# Fitting a nanobody to a RidA family protein

A surface that mixes nonpolar and charged groups poses a chemical problem: a binder must cover the former without stripping water from the latter and leaving them unpaired. The site considered here, on a RidA family protein from Micrococcales, includes a proline-rich loop, a loop bearing acidic side chains, and part of a helix.

The target sequence is: MDEWTASFFPPAPHPFANSIANKEWILVSGMVGVDAEGKLPESASEQARLALRNIQALLEAQGSGLHEIVWMKTYVSERQFAYEIDPVLRDELPEPKPASGALVVVGLADEQMKVEFEVWARRSALLKVLG

The starting nanobody sequence is: QVQLAESGGGLVQPGGSLRLSCSASGGDIDMFAVGWYRQAPGKQRELVASIGPLFYTNTNYADSVKGRFTISRDNVEKRVYLEMNNLKPEDTAVYYCNAQLLFSEYWGQGTQVTVSS

The predicted pose of the binder on its target:
């Protein structure tokens, strides 16, 4: 059975982990476009961009990066936001693109939140060969 | 810049109760995972209780306080509380509010709780 290590940033006991990882996989908790002061940009596009930067930082802390994302689920609070963020996902996610889908949800945890991502990354150059 | 402010500490007799409050300026405390830590003289700072961000109700407690302390969040008033019941002399410490969000961590200055007859 693989050993899993939960990661918190900064390190501290928490009710939940920012990510959980083993030697092969990194799973990142649902991530929104929030800054260090707990503030979110107005537009869905800027929230998506910041959310990807937050995910990138979490993956890099585990020795990984956006290029290792293999699966991504997108949650938007209104249908129009899925369309608005499409160029951001196209431009910011490296090849190969992850398996992905988007859901329009009744709402996210706060009314300001327009976009949330869940991602799985795999720590292996083997995935590039198979793709 | 985010700054945390604690209140509600004081002197109380064994078996008594106190409620600590934590609020933030310069940021939205709802976005942070919040923890109460305590440090008694000559001891290391230890986690007492923690609560997730926003409306997340998952909480965690140190074994020494389970059943006596309750952490909660008021998202309207933007405060996090630690209700401390059945206080014991070993609960005497400076209590600190801690707020964490990704790569950011903030600490309050602390509030003294003294349990003594």
């Amino acid at each position: 059975m693989d050993e899993w290590t939960a990661s918190f940033f900064p390190p501290a006991p928490h009710p939940f982990a920012n990510s959980i990882a083993n030697k092969e996989w990194i799973l990142v908790s649902g991530m929104v476009g929030v800054d260090a002061e707990g503030k979110l940009p107005e537009s869905a596009s800027e929230q998506a961009r910041l959310a990807l930067r937050n995910i990138q930082a979490l993956l890099e802390a585990q020795g990984s990066g956006l290029h290792e994302i293999v699966w991504m689920k997108t949650y938007v609070s209104e249908r129009q936001f899925a369309y608005e963020i499409d160029p951001v996902l196209r431009d910011e996610l490296p090849e190969p693109k992850p398996a992905s889908g988007a859901l329009v949800v009744v709402g996210l945890a706060d009314e300001q939140m327009k976009v949330e991502f869940e991602v799985w990354a795999r720590r292996s150059a083997l995935l590039k060969v198979l793709g | 810049q985010v700054q945390l402010a604690e209140s509600g500490g004081g002197l109380v007799q064994p078996g008594g109760s106190l409620r600590l409050s934590c609020s933030a300026s310069g940021g939205d405390i709802d976005m942070f995972a919040v923890g109460w830590y305590r440090q008694a003289p000559g001891k290391q700072r230890e986690l007492v209780a923690s609560i997730g961000p926003l409306f997340y109700t998952n909480t965690n407690y140190a074994d020494s306080v389970k059943g006596r302390f309750t952490i909660s969040r008021d998202n309207v008033e933007k405060r996090v509380y630690l209700e401390m019941n059945n206080l014991k002399p070993e609960d005497t410490a400076v209590y600190y509010c801690n707020a964490q969000l990704l790569f950011s961590e903030y600490w309050g200055q602390g509030t003294q709780v003294t349990v003594s007859s």

All structures and binding effects described here are computed, not measured. Residues are numbered sequentially along each chain, not by an antibody scheme. Each variant is made from, and compared with, the best design so far, called the parent.

## 1. P53L and E105I

Computed against the parent, P53L with E105I is negative for binding. Neither binder residue, Pro53 in CDR2 or Glu105 in CDR3, has a steady target contact beforehand, and the variant cannot be placed reliably. Contacts do not explain the loss, although either replacement might alter a loop's shape.

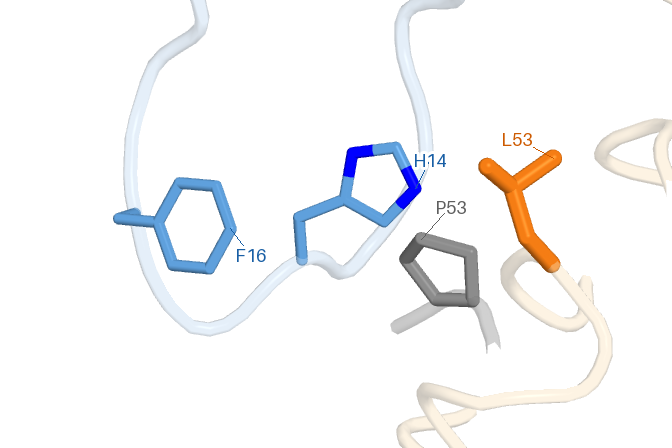
P53L is shown with target His14 and Phe16, with the old side chain gray, the new one orange and the target residues blue. Here and below, any dashes link polar atoms that lie close in one sampled model; some don't hold up in repeat predictions, and the text doesn't count them.

## 2. Q100K

In a word, the prediction for Q100K is neutral. Binder Gln100, in CDR3, rests against target Pro10. Lysine keeps that contact and reaches target Pro11, while binder Tyr56 loses touch with target Pro15. Gain and loss may cancel, and the parent is retained.

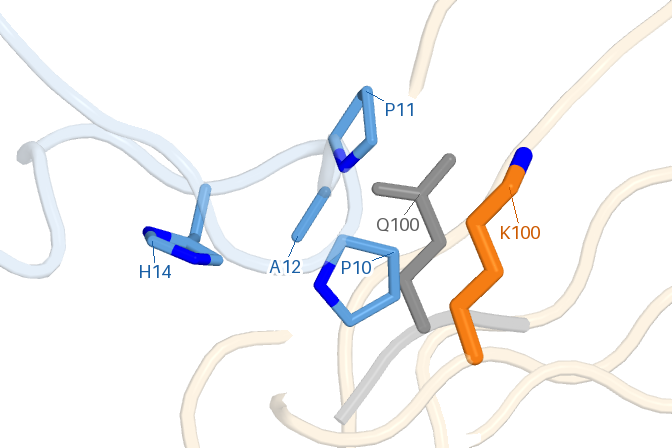
Q100K is shown with target Pro10, Pro11, Ala12 and His14.

## 3. G27D, F32Q and Y56F

One would expect the variant with G27D, F32Q and Y56F to bind far more weakly than the parent. In the parent's CDR1, Gly27 grazes target Glu37, and Phe32 covers target Glu37 and Gly38. Its CDR2 Tyr56 lies against target Pro15 and Phe16.

No dependable complex emerges for the variant. Placing a carboxylate near target Glu37 and removing an aromatic ring are both plausible costs, but the replacements are not tested separately.

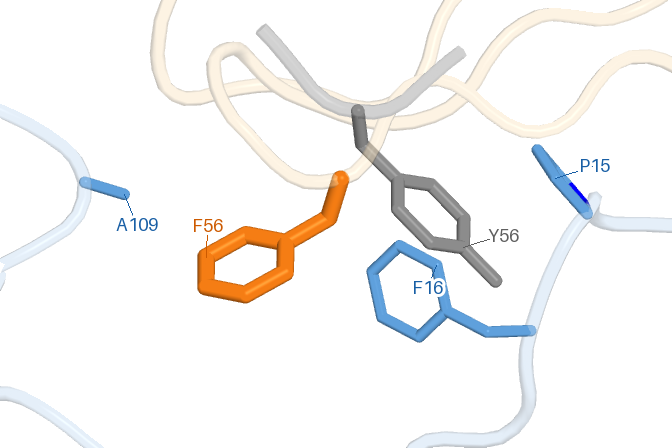
Y56F is shown with target Pro15, Phe16 and Ala109, with the variant laid onto the parent's pose.

## 4. Q100V and S104I

The variant with Q100V and S104I is predicted to bind the target worse. In the parent's CDR3, Gln100 meets target Pro10 and Ser104 meets target Ala36; the variant's placement is uncertain. Both new side chains branch close to the backbone, which may suit this loop poorly, though neither can be blamed alone.

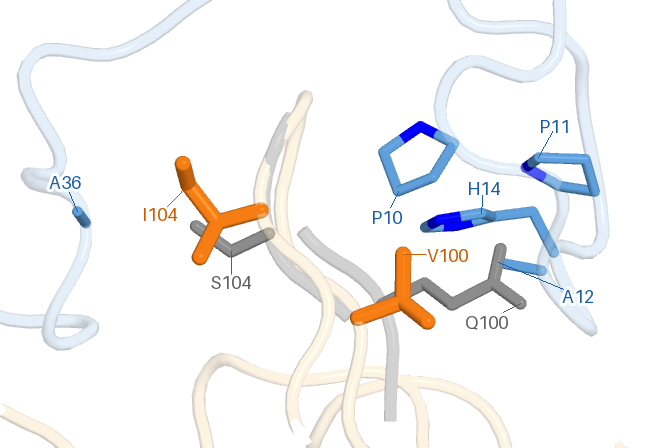
Q100V and S104I are shown with target Pro10, Pro11, Ala12, His14 and Ala36.

## 5. D28N

Computed against the parent, D28N is positive for binding. Binder Asp28, in CDR1, only brushes target Glu37, Gly38 and Gln112. Asn28 forms a backbone-to-backbone hydrogen bond with target Glu37 and settles against Gly38. Because this bond uses the main chain, the likely benefit is that removing a negative charge lets CDR1 approach an acidic loop.

Binder Tyr56 and Phe103 lose their contacts with target Pro15 and Phe9, respectively, yet the variant becomes the parent.

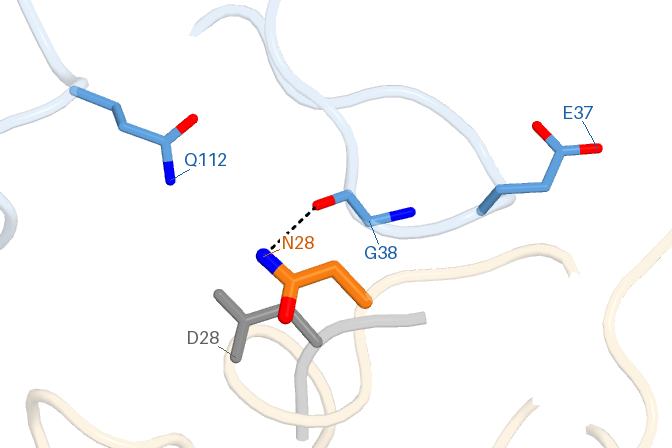
D28N is shown with target Glu37, Gly38 and Gln112.

## 6. L101E and Y106S

For L101E with Y106S, the prediction is, in short, much worse. In the parent's CDR3, Leu101 touches target Val34, and Tyr106 hydrogen-bonds to the backbone of target Ala36. The variant has no trustworthy bound arrangement. Glutamate would bring charge to a nonpolar contact, and serine may be too short to keep the bond; either could be responsible.

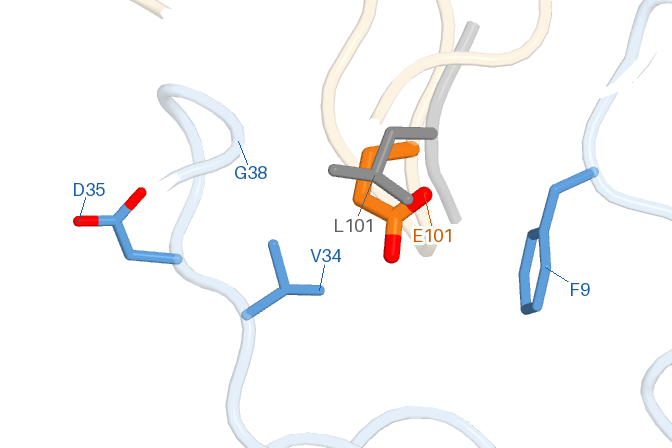
L101E is shown with target Phe9, Val34, Asp35 and Gly38.

## 7. G27L and F55I

One would expect the variant with G27L and F55I to bind more tightly than the parent. Binder Gly27 scarcely reaches target Glu37 and Lys39, whereas Leu27 packs against Glu37, whose methylene groups offer nonpolar surface. In CDR2, binder Phe55 touches target Ala109 and Met113, while Ile55 keeps only Ala109. Binder Phe103 also regains target Phe9.

The added packing may account for the gain, although this pair cannot apportion the credit. Both replacements are carried forward.

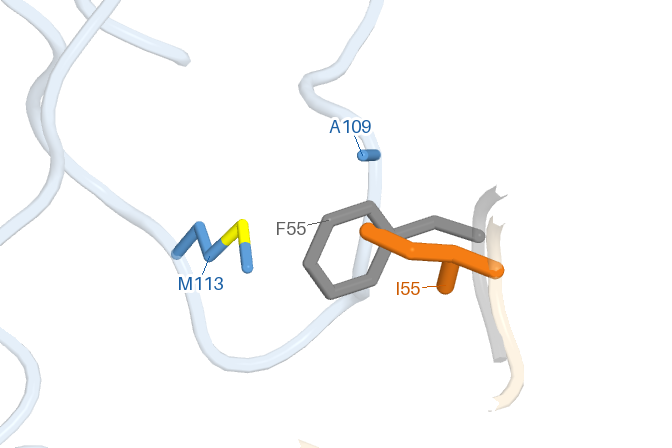
F55I is shown with target Ala109 and Met113.

## 8. G26R, I55G and N58L

The variant with G26R, I55G and N58L is predicted to bind the target better. In CDR1, binder Gly26 only skims target Glu37 and Lys39, but Arg26 forms a salt bridge with Glu37. In CDR2, binder Asn58 touches target Pro13 and hydrogen-bonds to its backbone; Leu58 trades that bond for packing along target Pro13, His14 and Pro15. Binder Gly55 gives up the contact with target Ala109.

Charge pairing and broader coverage of the rings plausibly outweigh the losses. All three replacements enter the parent.

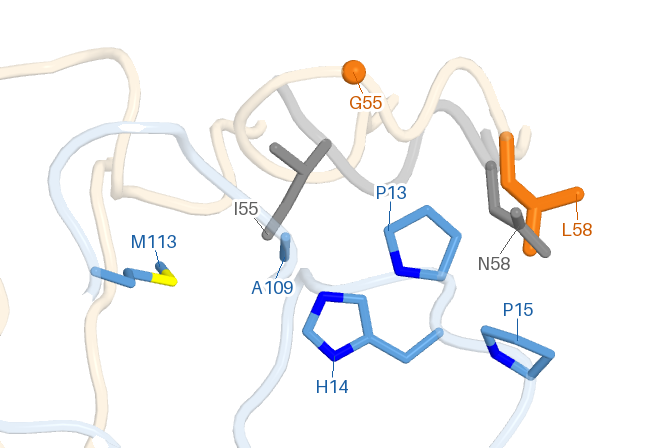
N58L and I55G are shown with target Pro13, His14, Pro15, Ala109 and Met113.

## 9. D30N

Computed against the parent, D30N is flat for binding. Neither aspartate nor asparagine at this CDR1 position steadily touches the target. Elsewhere, binder Tyr56 gains target Pro15, while binder Ala33 and Leu47 lose target Ala12 and Pro11, respectively. The contrast with D28N suggests that removing a charge helps only where it closely faces the target. The parent stands.

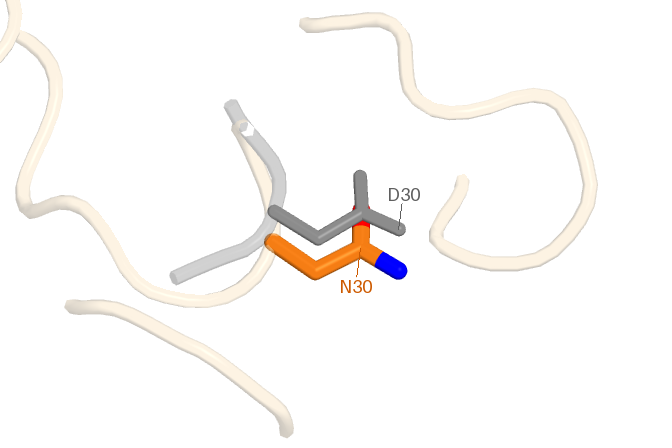
D30N is shown, with no target residue close enough to be drawn.

## 10. N28P, S50P and L102T

Summed up briefly, the prediction for N28P, S50P and L102T together is far worse. In the parent, Asn28 hydrogen-bonds to the backbone of target Glu37 and Gly38, and CDR2 Ser50 to that of target Pro11. Binder Leu102, in CDR3, sits against target Phe9, Met31 and Asn54.

The variant cannot be positioned with confidence. Proline restricts the backbone and cannot donate a hydrogen bond, while threonine is shorter and more polar than leucine, so any of these replacements could contribute.

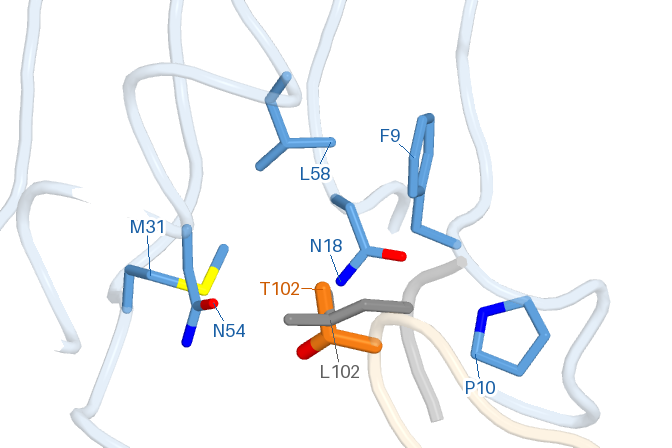
L102T is shown with target Phe9, Pro10, Asn18, Met31, Asn54 and Leu58.

## 11. L101M

One would expect the L101M variant to bind more weakly than the parent. Binder Met101 keeps leucine's contact with target Val34 and adds Gly38, and binder Ser50, Tyr56 and Asn60 gain contacts along the proline-rich loop. However, binder Gln100 loses target Phe9, and binder Phe103 loses target Ala61. Leucine's branched shape may seat CDR3 better than flexible methionine does: added contacts need not mean a better fit.

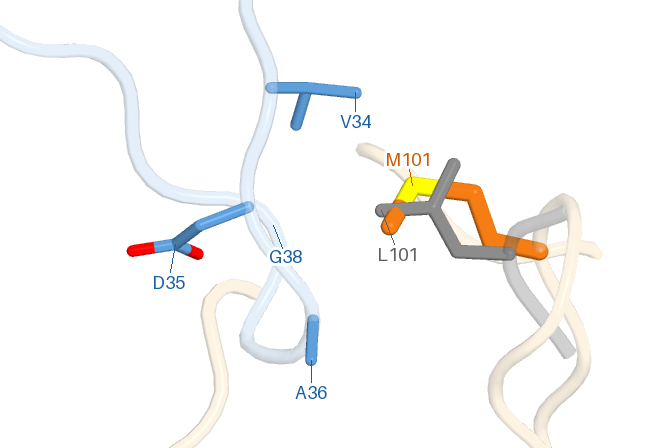
L101M is shown with target Val34, Asp35, Ala36 and Gly38.

## 12. L27G

The L27G variant is predicted to bind the target worse. Leucine's packing against target Glu37 gives way to glycine's glancing contact with Glu37 and Lys39. Binder Asn28 loses its hydrogen bond to target Gly38, and binder Ala33 loses target Ala12. Binder Gln100 trades packing against target Phe9 for a hydrogen bond to the backbone of target Pro10.

This reversion isolates a contribution from binder Leu27, which may both supply surface and steady CDR1.

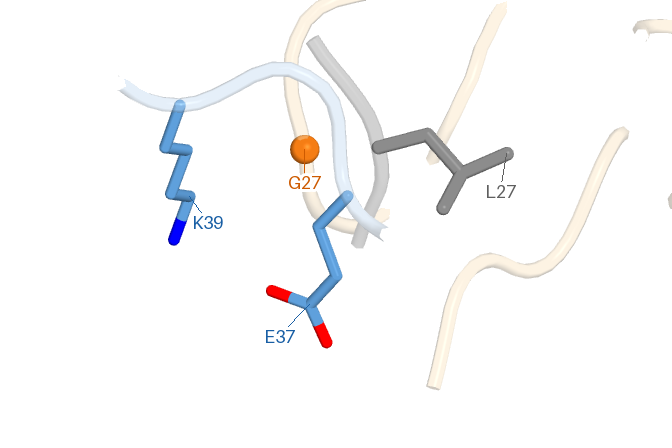
L27G is shown with target Glu37 and Lys39.

## 13. L27N

Computed against the parent, L27N is strongly negative for binding. Binder Asn27 loses leucine's hold on target Glu37. Binder Asn28 exchanges its backbone-to-backbone bond with that residue for another hydrogen bond to its backbone, and binder Asn28 and Met31 stop packing against target Gly38. Binder Gln1 gains a bond to target Glu37, but binder Arg26 now lies near the like charge of target Lys39.

Asparagine is close to leucine in size yet costs more than glycine, suggesting that its polar amide favors a different arrangement of CDR1.

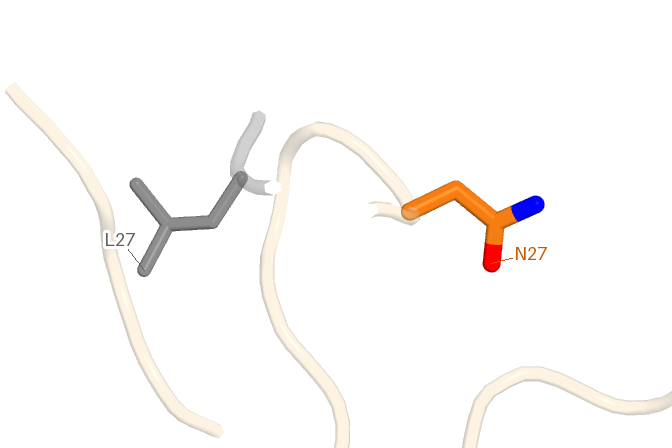
L27N is shown with the old binder laid onto the new pose and no target residue close enough to be drawn.

## 14. I51L, L58S and L102V

In a word, the prediction for I51L, L58S and L102V together is worse. Binder Ile51, in CDR2, only grazes target Pro13, and Leu51 makes no lasting contact. Binder Ser58 loses leucine's packing along target Pro13 to Pro15. Binder Val102 touches target Leu58 in place of Phe9, Met31 and Asn54.

Among other shifts, target Phe9 loses binder Phe103 and gains binder Glu105. Shortening the two contacting leucines is a plausible cause, but neither effect is isolated.

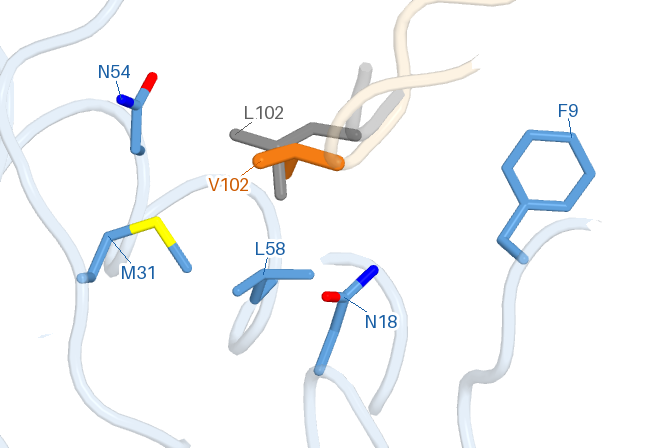
L102V is shown with target Phe9, Asn18, Met31, Asn54 and Leu58.

## 15. R26G, L27G and L58N

One would expect the variant with R26G, L27G and L58N to bind much more weakly than the parent. The glycines surrender the salt bridge and packing with target Glu37, and binder Asn58 touches only Pro15 of the target stretch that leucine covers. Binder Asn28 also loses its bond to target Gly38, and new hydrogen bonds from binder Gln1 and Gln100 apparently fail to compensate.

The loss exceeds that of L27G alone, implying that binder Arg26, Leu58 or both also contribute.

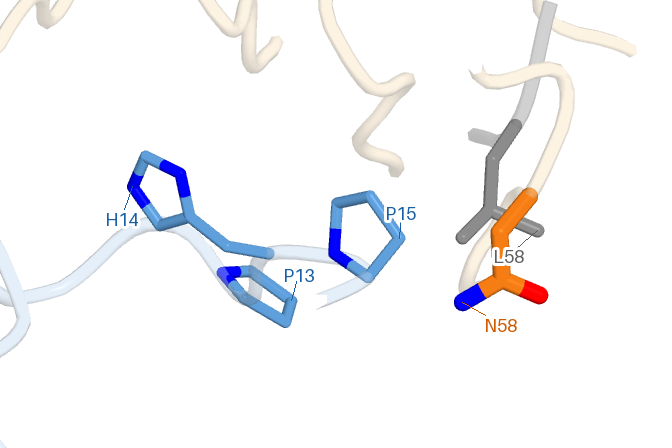
L58N is shown with target Pro13, His14 and Pro15.

## 16. M31I

The M31I variant is predicted to bind the target worse. Binder Met31, in CDR1, spans target Val34, Gly38, Asp110 and Met113. Isoleucine keeps only Gly38 and Met113 of these, although binder Asn60 gains target Pro13. Both side chains are nonpolar, so methionine's longer, unbranched reach is the likely difference. The parent is retained.

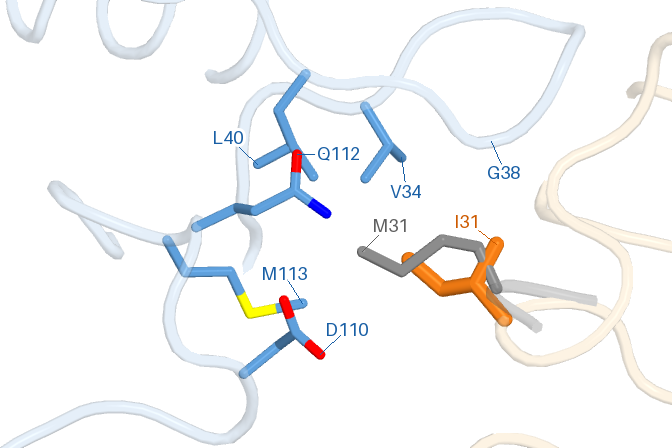
M31I is shown with target Val34, Gly38, Leu40, Asp110, Gln112 and Met113.

## The resulting design

The best design overall is variant 8: QVQLAESGGGLVQPGGSLRLSCSASRLNIDMFAVGWYRQAPGKQRELVASIGPLGYTLTNYADSVKGRFTISRDNVEKRVYLEMNNLKPEDTAVYYCNAQLLFSEYWGQGTQVTVSS

It carries G26R, G27L, D28N, F55G and N58L relative to the start. It is predicted to bind far better than the starting nanobody, with moderate confidence in the modelled interface.

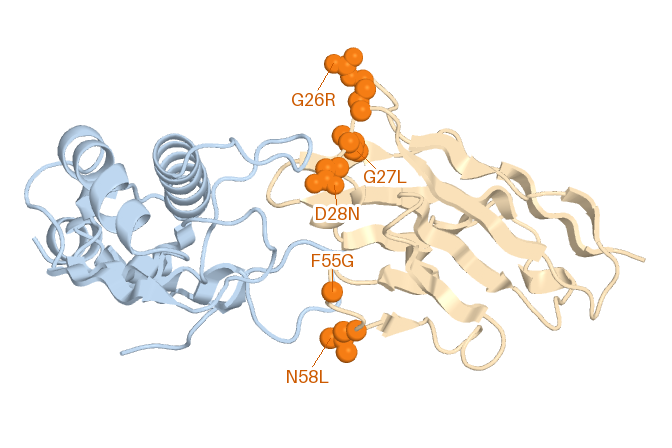
The final complex is shown with the target pale blue, the binder pale orange and the side chains that differ from the start as orange spheres.

## What this target wants from a binder

Around target Glu37 and Gly38, the predictions favor a CDR1 with nonpolar leucine at position 27, neutral asparagine at 28 and long, unbranched methionine at 31. Single replacements support each choice. A positive arginine at binder position 26 and a leucine at 58, lying along the target's proline-rich loop, are also favored, but only on the evidence of combined replacements.

In CDR3, the predictions prefer leucine to methionine at position 101, against target Val34. Binder Leu102 and Phe103 cover target Phe9 and the neighboring helix, and binder Tyr106 bonds to the target backbone, although their separate contributions are untested. Binder position 30 tolerates aspartate or asparagine, and position 100 glutamine or lysine.

The predictions argue against negative charge facing target Glu37, glycine or asparagine at binder position 27, and isoleucine at 31. More tentatively, they disfavor proline at the binder's hydrogen-bonding positions and shorter or polar substitutes for its contacting leucines.